Nanobody mutations at the surface of Sphingomonas TorD

The target is a Sphingomonas protein annotated as the cytoplasmic chaperone TorD, possibly a single domain of it.

Target sequence: MPQPIPSSSHDALRRAVECVGSQAALARLLGIAQPSVWKWLSKGKPLPAEYVLTVEAETGIPKEQLRPDLYRLVTEDPVVIESKGTLR

The binder is a 124-residue nanobody, numbered sequentially rather than by an antibody scheme.

Starting sequence: QVQLVESGGGLVQAGDSLRLACAASGITISNYLIGWFRQAPGKEREYIARITFSGIFTYYADSVKGRYTISRDNAKNTAYLQMNSLKPEDTANYYCAALEPGSGEDYRPEPAYWGQGTQVTVSS

Computed backbone of the complex, before any changes:
């Protein structure tokens, strides 16, 4: 398996909270009220799509982990990677 | 090869200030969270401060909150720890680390690369 199976998208949201330090800090990063972050966490939800790139830019958590339903890993096929990237 | 090099440690008196620096090579620190840790003789390593990519979001342990300030200068590939009002109990070896988002049960960022440490000794 060349890539580990990603954690759940909810787990990626919890990692984002810990990277920025708190639910309040994540709300400040996103420009929203802290109860919105609390609601996502309490309901087991993923990060909403409009915030994915902002969180990736501040924390380094890949967009493919934050929203795997919207972004996918392109390296599942080693033959495609070989034909494009291995000449070096 | 990745290298983090701490500097700025030394012997000071209680009440003094010191500024530690963590200069990185082999990585671009703008792609990492940066943390500071310390370890006093005979004690476990203590996680004392963390800063996010942009430098806007910080964490401090209660033992240093209000006295220490973490910062970063991504253009110089360097992070800093300003330590004010130093006390003898702050005596420790201080380490910086480049952190990645964690996969552990507590979801906390985890060290990917460590510095070698710089000694801070605070005499009474």
């Amino acid at each position: 398996m060349p890539q580990p199976i990603p954690s759940s998208s909810h787990d990626a949201l919890r990692r984002a909270v810990e990277c920025v330090g708190s639910q309040a800090a994540l709300a400040r990063l996103l420009g929203i009220a802290q109860p919105s972050v609390w609601k996502w966490l309490s309901k087991g939800k993923p990060l909403p799509a409009e915030y994915v790139l902002t969180v990736e830019a501040e924390t380094g958590i890949p967009k493919e982990q934050l929203r795997p339903d919207l972004y996918r890993l392109v390296t599942e096929d080693p033959v495609v990677i070989e034909s494009k990237g291995t000449l070096r | 090869q990745v290298q983090l090099v701490e500097s700025g440690g030394g012997l000071v008196q209680a009440g003094d200030s010191l500024r530690l620096a963590c200069a990185a090579s082999g990585i671009t620190i703008s792609n990492y969270l940066i943390g500071w840790f310390r370890q006093a003789p005979g004690k476990e390593r203590e996680y004392i401060a963390r800063i996010t990519f942009s430098g806007i979001f910080t964490y401090y342990a209660d033992s240093v909150k209000g006295r220490y300030t973490i910062s970063r200068d991504n253009a110089k590939n360097t992070a800093y720890l300003q330590m004010n009002s130093l006390k003898p109990e702050d005596t420790a070896n201080y380490y910086c680390a480049a952190l990645e988002p964690g996969s552990g049960e507590d979801y906390r960022p985890e060290p990917a690369y460590w510095g070698q440490g710089t000694q801070v000794t605070v005499s009474s």

The site is mostly helical. It includes the target's charged Asp11, Arg14, Arg15 and Glu18, a largely nonpolar group of Cys19, Val20, Ala25 and Leu29 with Arg28 alongside, and the stretch from Glu56 to Ile61, which ends in a loop. Nothing here is measured in a lab: every structure and every effect is a computed prediction. Each trial mutates the baseline, the best design so far.

In the presence of F53Q/F57Y/Y107N, predicted binding appears greatly diminished. In the baseline, Phe53 of CDR2 lies against target Glu58 to Gly60, Phe57 covers the nonpolar group, and Tyr107 of CDR3 hydrogen bonds to target Asp11. All three become more polar and the variant has no reliable pose, so the loss cannot be apportioned.

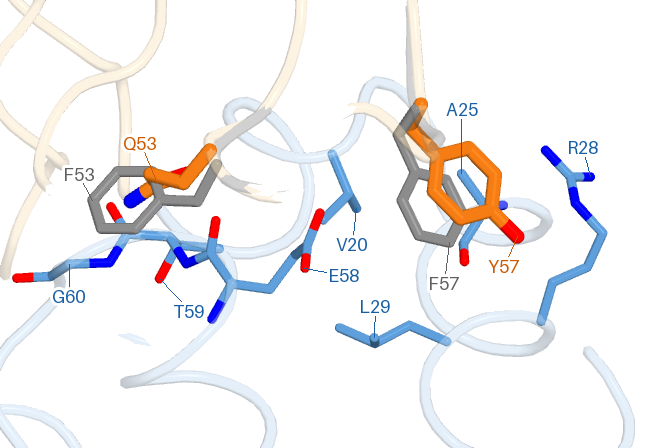
F53Q and F57Y laid onto the baseline pose near target Val20, Leu29 and Glu58, with old side chains gray, new ones orange and target residues blue. Each close-up shows one of several predicted models, with close polar atoms joined by dashes; the discussion ignores those that don't recur across predictions.

Predicted affinity for the L33T variant goes down sharply. Leu33 of CDR1 rests on target Cys19, and with threonine the model cannot place the nanobody confidently. The shorter, more polar side chain probably covers the cysteine poorly.

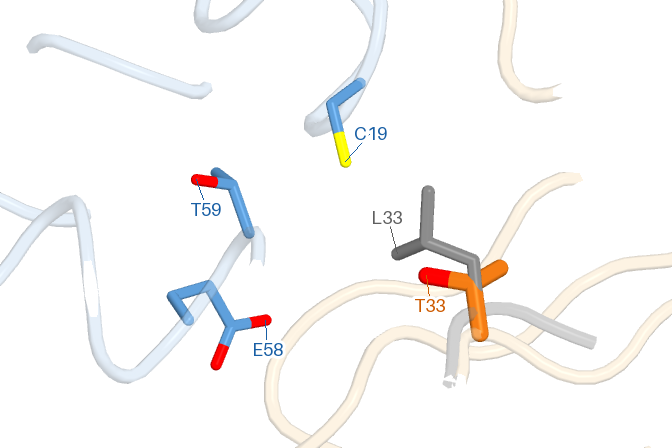
L33T near target Cys19, Glu58 and Thr59.

Assuming the binder acquires F53R, the complex is expected to be more stable. Arg53 keeps phenylalanine's packing on target Glu58, Thr59 and Gly60 and its main-chain hydrogen bond with Glu58, and adds a bond to the backbone of Glu56. Arginine plausibly suits this helix end because its stem packs while its tip donates to carbonyls. Meanwhile, binder Leu33 gains target Thr59 and binder Pro101 leaves Cys19. F53R enters the baseline.

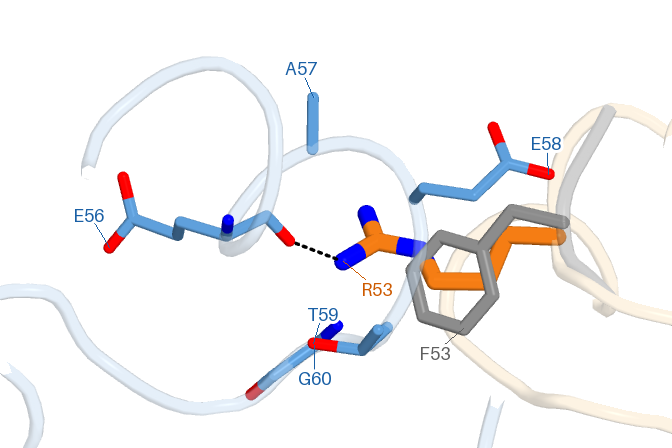
F53R beside target Glu56 through Gly60.

With P101L/G102P/P109A present, modelled binding appears much weaker. In the baseline's CDR3, Pro101 touches target Ile61, the Gly102 backbone bonds to Arg15, and Pro109 sits on Glu18 and Cys19. No trustworthy pose remains. Removing two prolines and introducing another may reshape the loop.

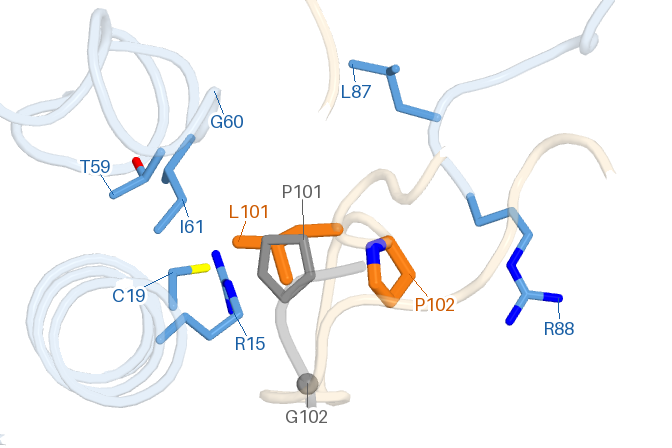
P101L and G102P near target Arg15, Cys19 and Ile61.

Predicted affinity for the R53P variant falls steeply. Proline has neither arginine's reach toward target Glu56 nor a backbone NH, so it could disturb the main-chain pairing with Glu58 as well. The variant's placement is too uncertain to confirm this.

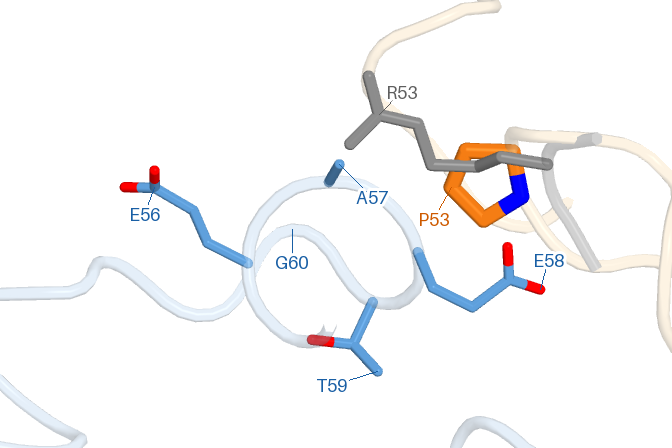
R53P beside target Glu56 through Gly60.

If the binder takes on R53P/I56R/Y107P, the computed complex is far less stable, with no dependable pose. Binder Ile56 only grazes target Glu58, whereas Tyr107 spans Asp11, Arg14, Arg15 and Glu18. R53P is already damaging alone, so little can be learned about its companions.

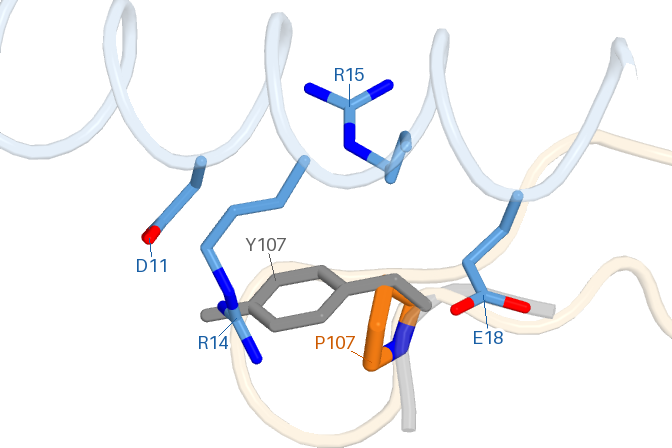
Y107P near target Asp11, Arg14, Arg15 and Glu18.

In the presence of R50K/D106E/Y107F, predicted binding appears enhanced. Arg50 of CDR2 bonds to the backbone of target Glu18, while Lys50 reaches the backbones of both Glu18 and Cys19. Phe107 gives up the Asp11 hydrogen bond and the Glu18 contact but stays against Asp11, Arg14 and Arg15. Residue 106 remains peripheral, shifting from target Glu18 to Arg15.

Elsewhere, the binder's Gly104 backbone gains a bond to Arg15 and its Arg108 meets Glu18, while Phe57 leaves target Arg28. The added hydrogen bonds may explain the gain, though no mutation is isolated. All three join the baseline.

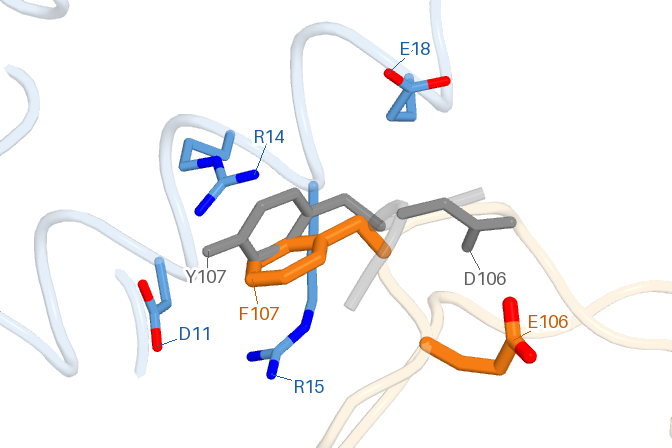
D106E and Y107F near target Asp11, Arg14, Arg15 and Glu18.

Predicted affinity for the F107P variant drops a long way. Proline still touches target Arg14 and Arg15 and picks up Glu18, but loses Asp11. A broad aromatic ring probably covers these long side chains better, and proline may also strain CDR3.

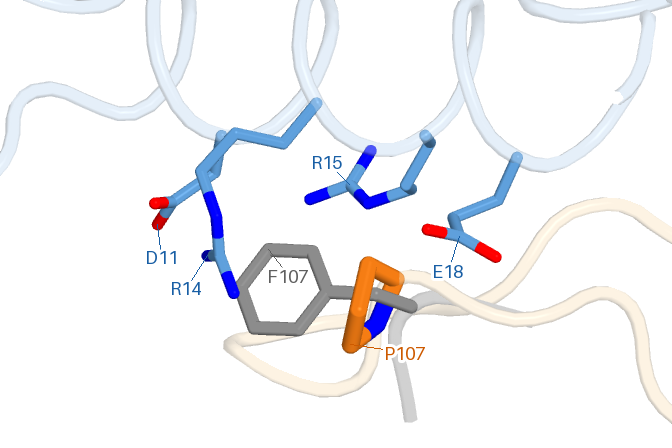
F107P near target Asp11, Arg14, Arg15 and Glu18.

Assuming the binder acquires F57R, the complex is predicted to be much less stable. Phe57 lies on target Val20, Ala25 and Leu29, and the arginine variant finds no convincing pose. A positive charge is likely unwelcome on this nonpolar patch, with target Arg28 nearby.

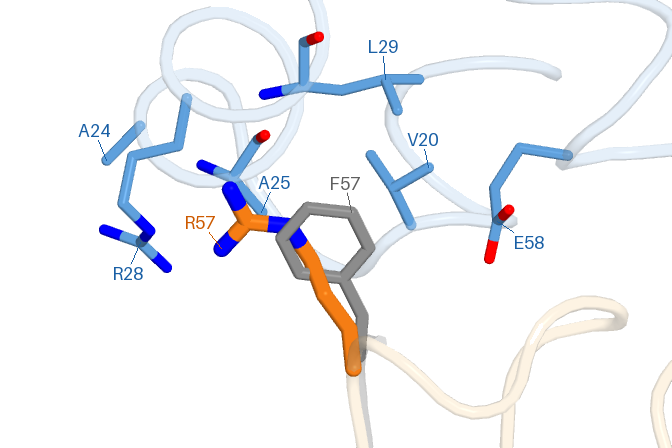
F57R laid onto the baseline pose near target Val20, Ala25, Arg28 and Leu29.

With P109T in place, modelled binding appears severely diminished. Pro109 fits against target Glu18 and Cys19, and threonine leaves the docking unresolved. The proline ring may supply both a contact surface and a fixed bend in CDR3.

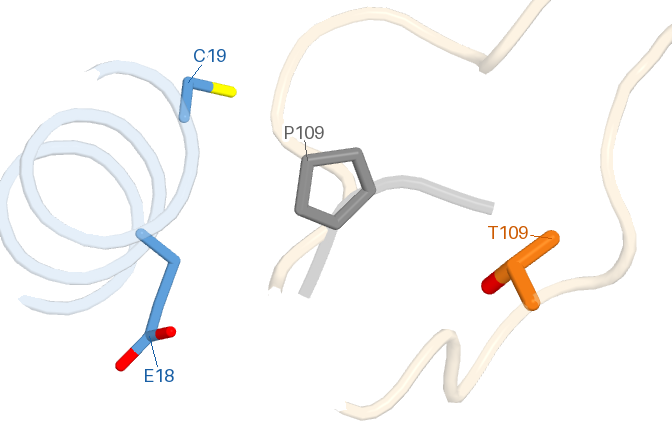
P109T laid onto the baseline pose beside target Glu18 and Cys19.

Predicted affinity for the F57V/P101F/S103V variant goes far down. Val57 retains target Ala25 and Leu29 but misses Val20. Phe101 keeps Ile61 and trades Gly60 for Arg15 and Cys19. Val103 meets target Pro62, where serine only brushed Arg15, and binder Tyr59 gains Gly21. However, binder Arg53 leaves Gly60, and both Gly102 and Gly104 lose their bonds to Arg15. The new packing apparently cannot repay these losses.

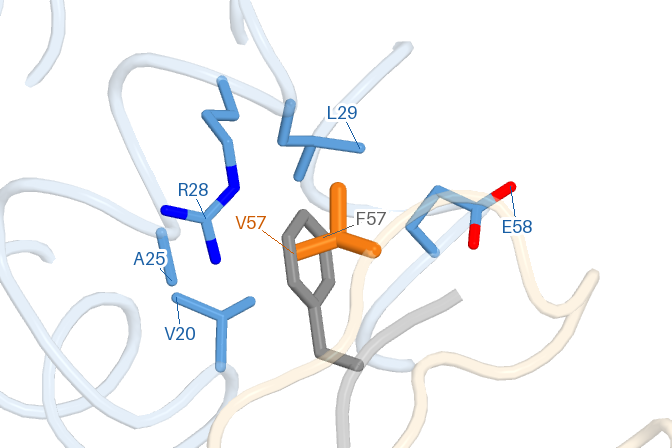
F57V near target Val20, Ala25 and Leu29.

Should the binder acquire F57Y/G102N/G104N, the modelled complex is considerably less stable. Tyr57 keeps the nonpolar contacts, touches target Glu58 and bonds to the Leu29 backbone. Asn102 preserves its bond to target Arg15, but Asn104 makes no lasting contact. Binder Lys50 also loses its bond to Cys19, and Ser54 its backbone bond to Glu58. These scattered losses may outweigh the tyrosine's gains.

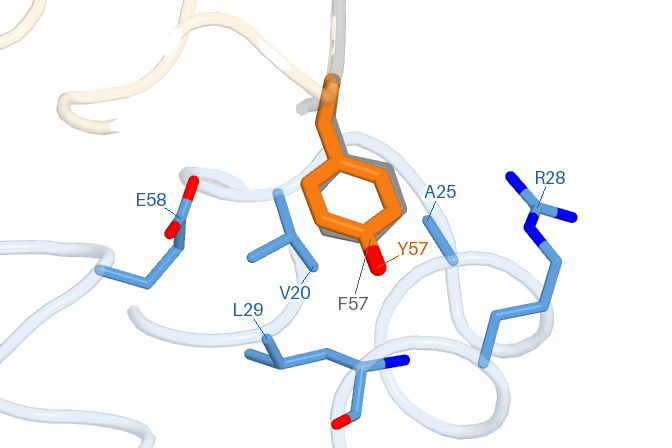
F57Y near target Val20, Ala25, Leu29 and Glu58.

In the presence of P109V, predicted binding appears markedly weakened. Valine loses target Glu18 and only skims Cys19. The binder's Gly104 bond to Arg15 and Arg108 contact with Glu18 vanish too. Since a nonpolar replacement fares badly just as threonine does, proline's hold on the loop shape is probably what matters.

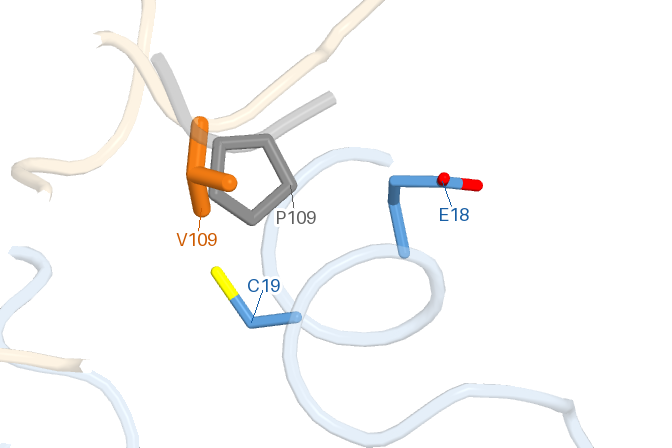
P109V beside target Glu18 and Cys19.

Predicted affinity for the L33T/K50H/S103P variant declines heavily, and no pose is credible. Leu33 bridges target Cys19 and Thr59 in the baseline, histidine is shorter than the lysine that reaches the Glu18 and Cys19 backbones, and Ser103 hardly contacts Arg15. Given its earlier result, L33T could account for the decline alone.

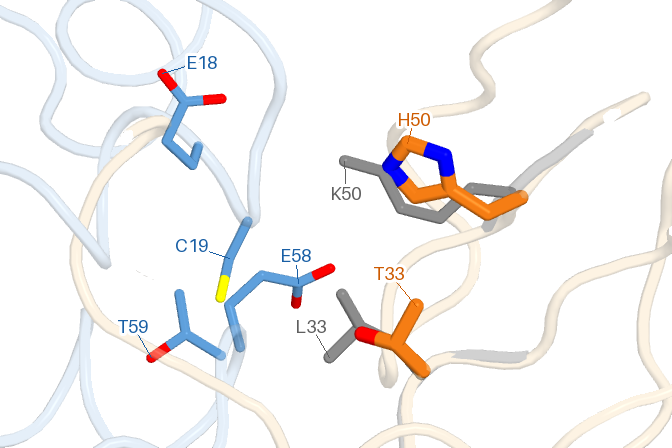
L33T and K50H laid onto the baseline pose near target Glu18, Cys19 and Thr59.

Assuming the binder acquires L33F/G102A/F107Y, the complex is expected to be far less stable. The variant cannot be docked with confidence. Tyr107 is accommodated in the starting design, so suspicion falls more on extra bulk at position 33, against target Cys19 and Thr59, or on a methyl group at 102, whose backbone bonds to Arg15.

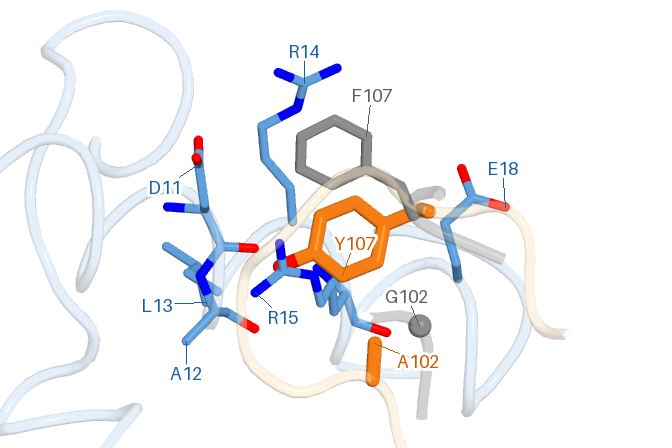
G102A and F107Y laid onto the baseline pose near target Asp11, Arg14, Arg15 and Glu18.

With I56E/E106D/F107Y present, predicted binding appears essentially unaffected. Tyr107 recovers its bond to target Asp11 and its Glu18 contact, Asp106 grazes Glu18, and Phe57 gains Glu58. Against that, binder Glu56 brings a like charge close to target Glu58, Ser54 and Gly104 lose their backbone bonds, and Arg108 leaves Glu18. Gains and losses seem to cancel, and the baseline stays.

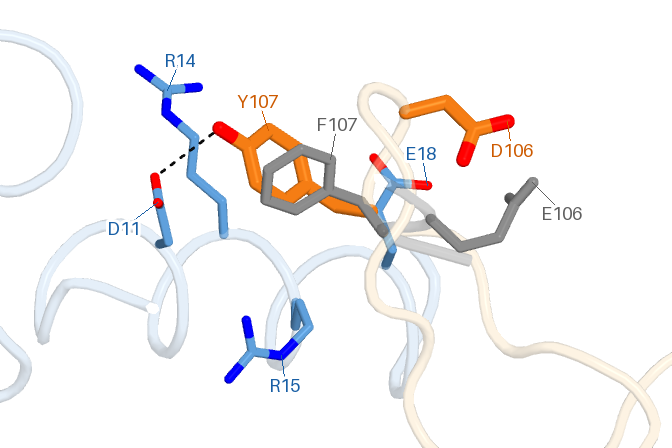
E106D and F107Y near target Asp11, Arg14, Arg15 and Glu18.

Predicted affinity for the R53Y variant goes down steeply, with no reliable pose. In this baseline Arg53 bonds to the backbones of target Glu56 and Ala57, a double contact that tyrosine is unlikely to reproduce. Yet phenylalanine is tolerated here in the starting design, so the contacts do not explain the size of the loss.

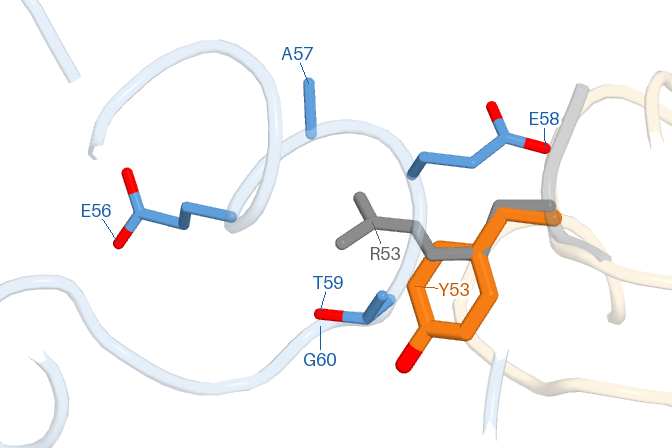
R53Y beside target Glu56 through Gly60.

The best design overall carries R50K/F53R/D106E/Y107F. It is predicted to bind far better than the start, through a confidently modelled interface.

Final sequence: QVQLVESGGGLVQAGDSLRLACAASGITISNYLIGWFRQAPGKEREYIAKITRSGIFTYYADSVKGRYTISRDNAKNTAYLQMNSLKPEDTANYYCAALEPGSGEEFRPEPAYWGQGTQVTVSS

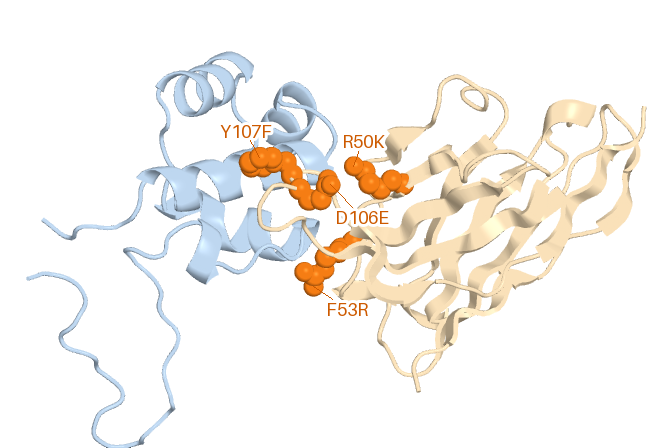
The final complex, with the target pale blue, the binder pale orange and the side chains that differ from the start as orange spheres.

The predictions favor a binder that hydrogen bonds to the target's backbone and covers its nonpolar patches. Arg53, the only isolated improvement, reaches target Glu56 and Ala57 while pairing with the Glu58 main chain, and binder Thr52 and Ser54 also bond to Glu58. Lys50 reaches the Glu18 and Cys19 backbones, though its benefit is seen only in combination. Leu33 suits target Cys19 and Thr59, and Phe57 suits Val20, Ala25 and Leu29.

In CDR3, the predictions favor an aromatic at 107, phenylalanine or tyrosine, across target Asp11, Arg14 and Arg15, with Arg108 forming a salt bridge to Glu18 and Pro109 resting on Glu18 and Cys19. Pro101 lies on target Gly60 and Ile61, and Gly102 and Gly104 offer their backbones to Arg15. These three seem worth keeping, although they are changed only alongside other mutations. The clearest things to avoid are threonine at 33, proline or tyrosine at 53, arginine at 57, proline at 107, and threonine or valine at 109.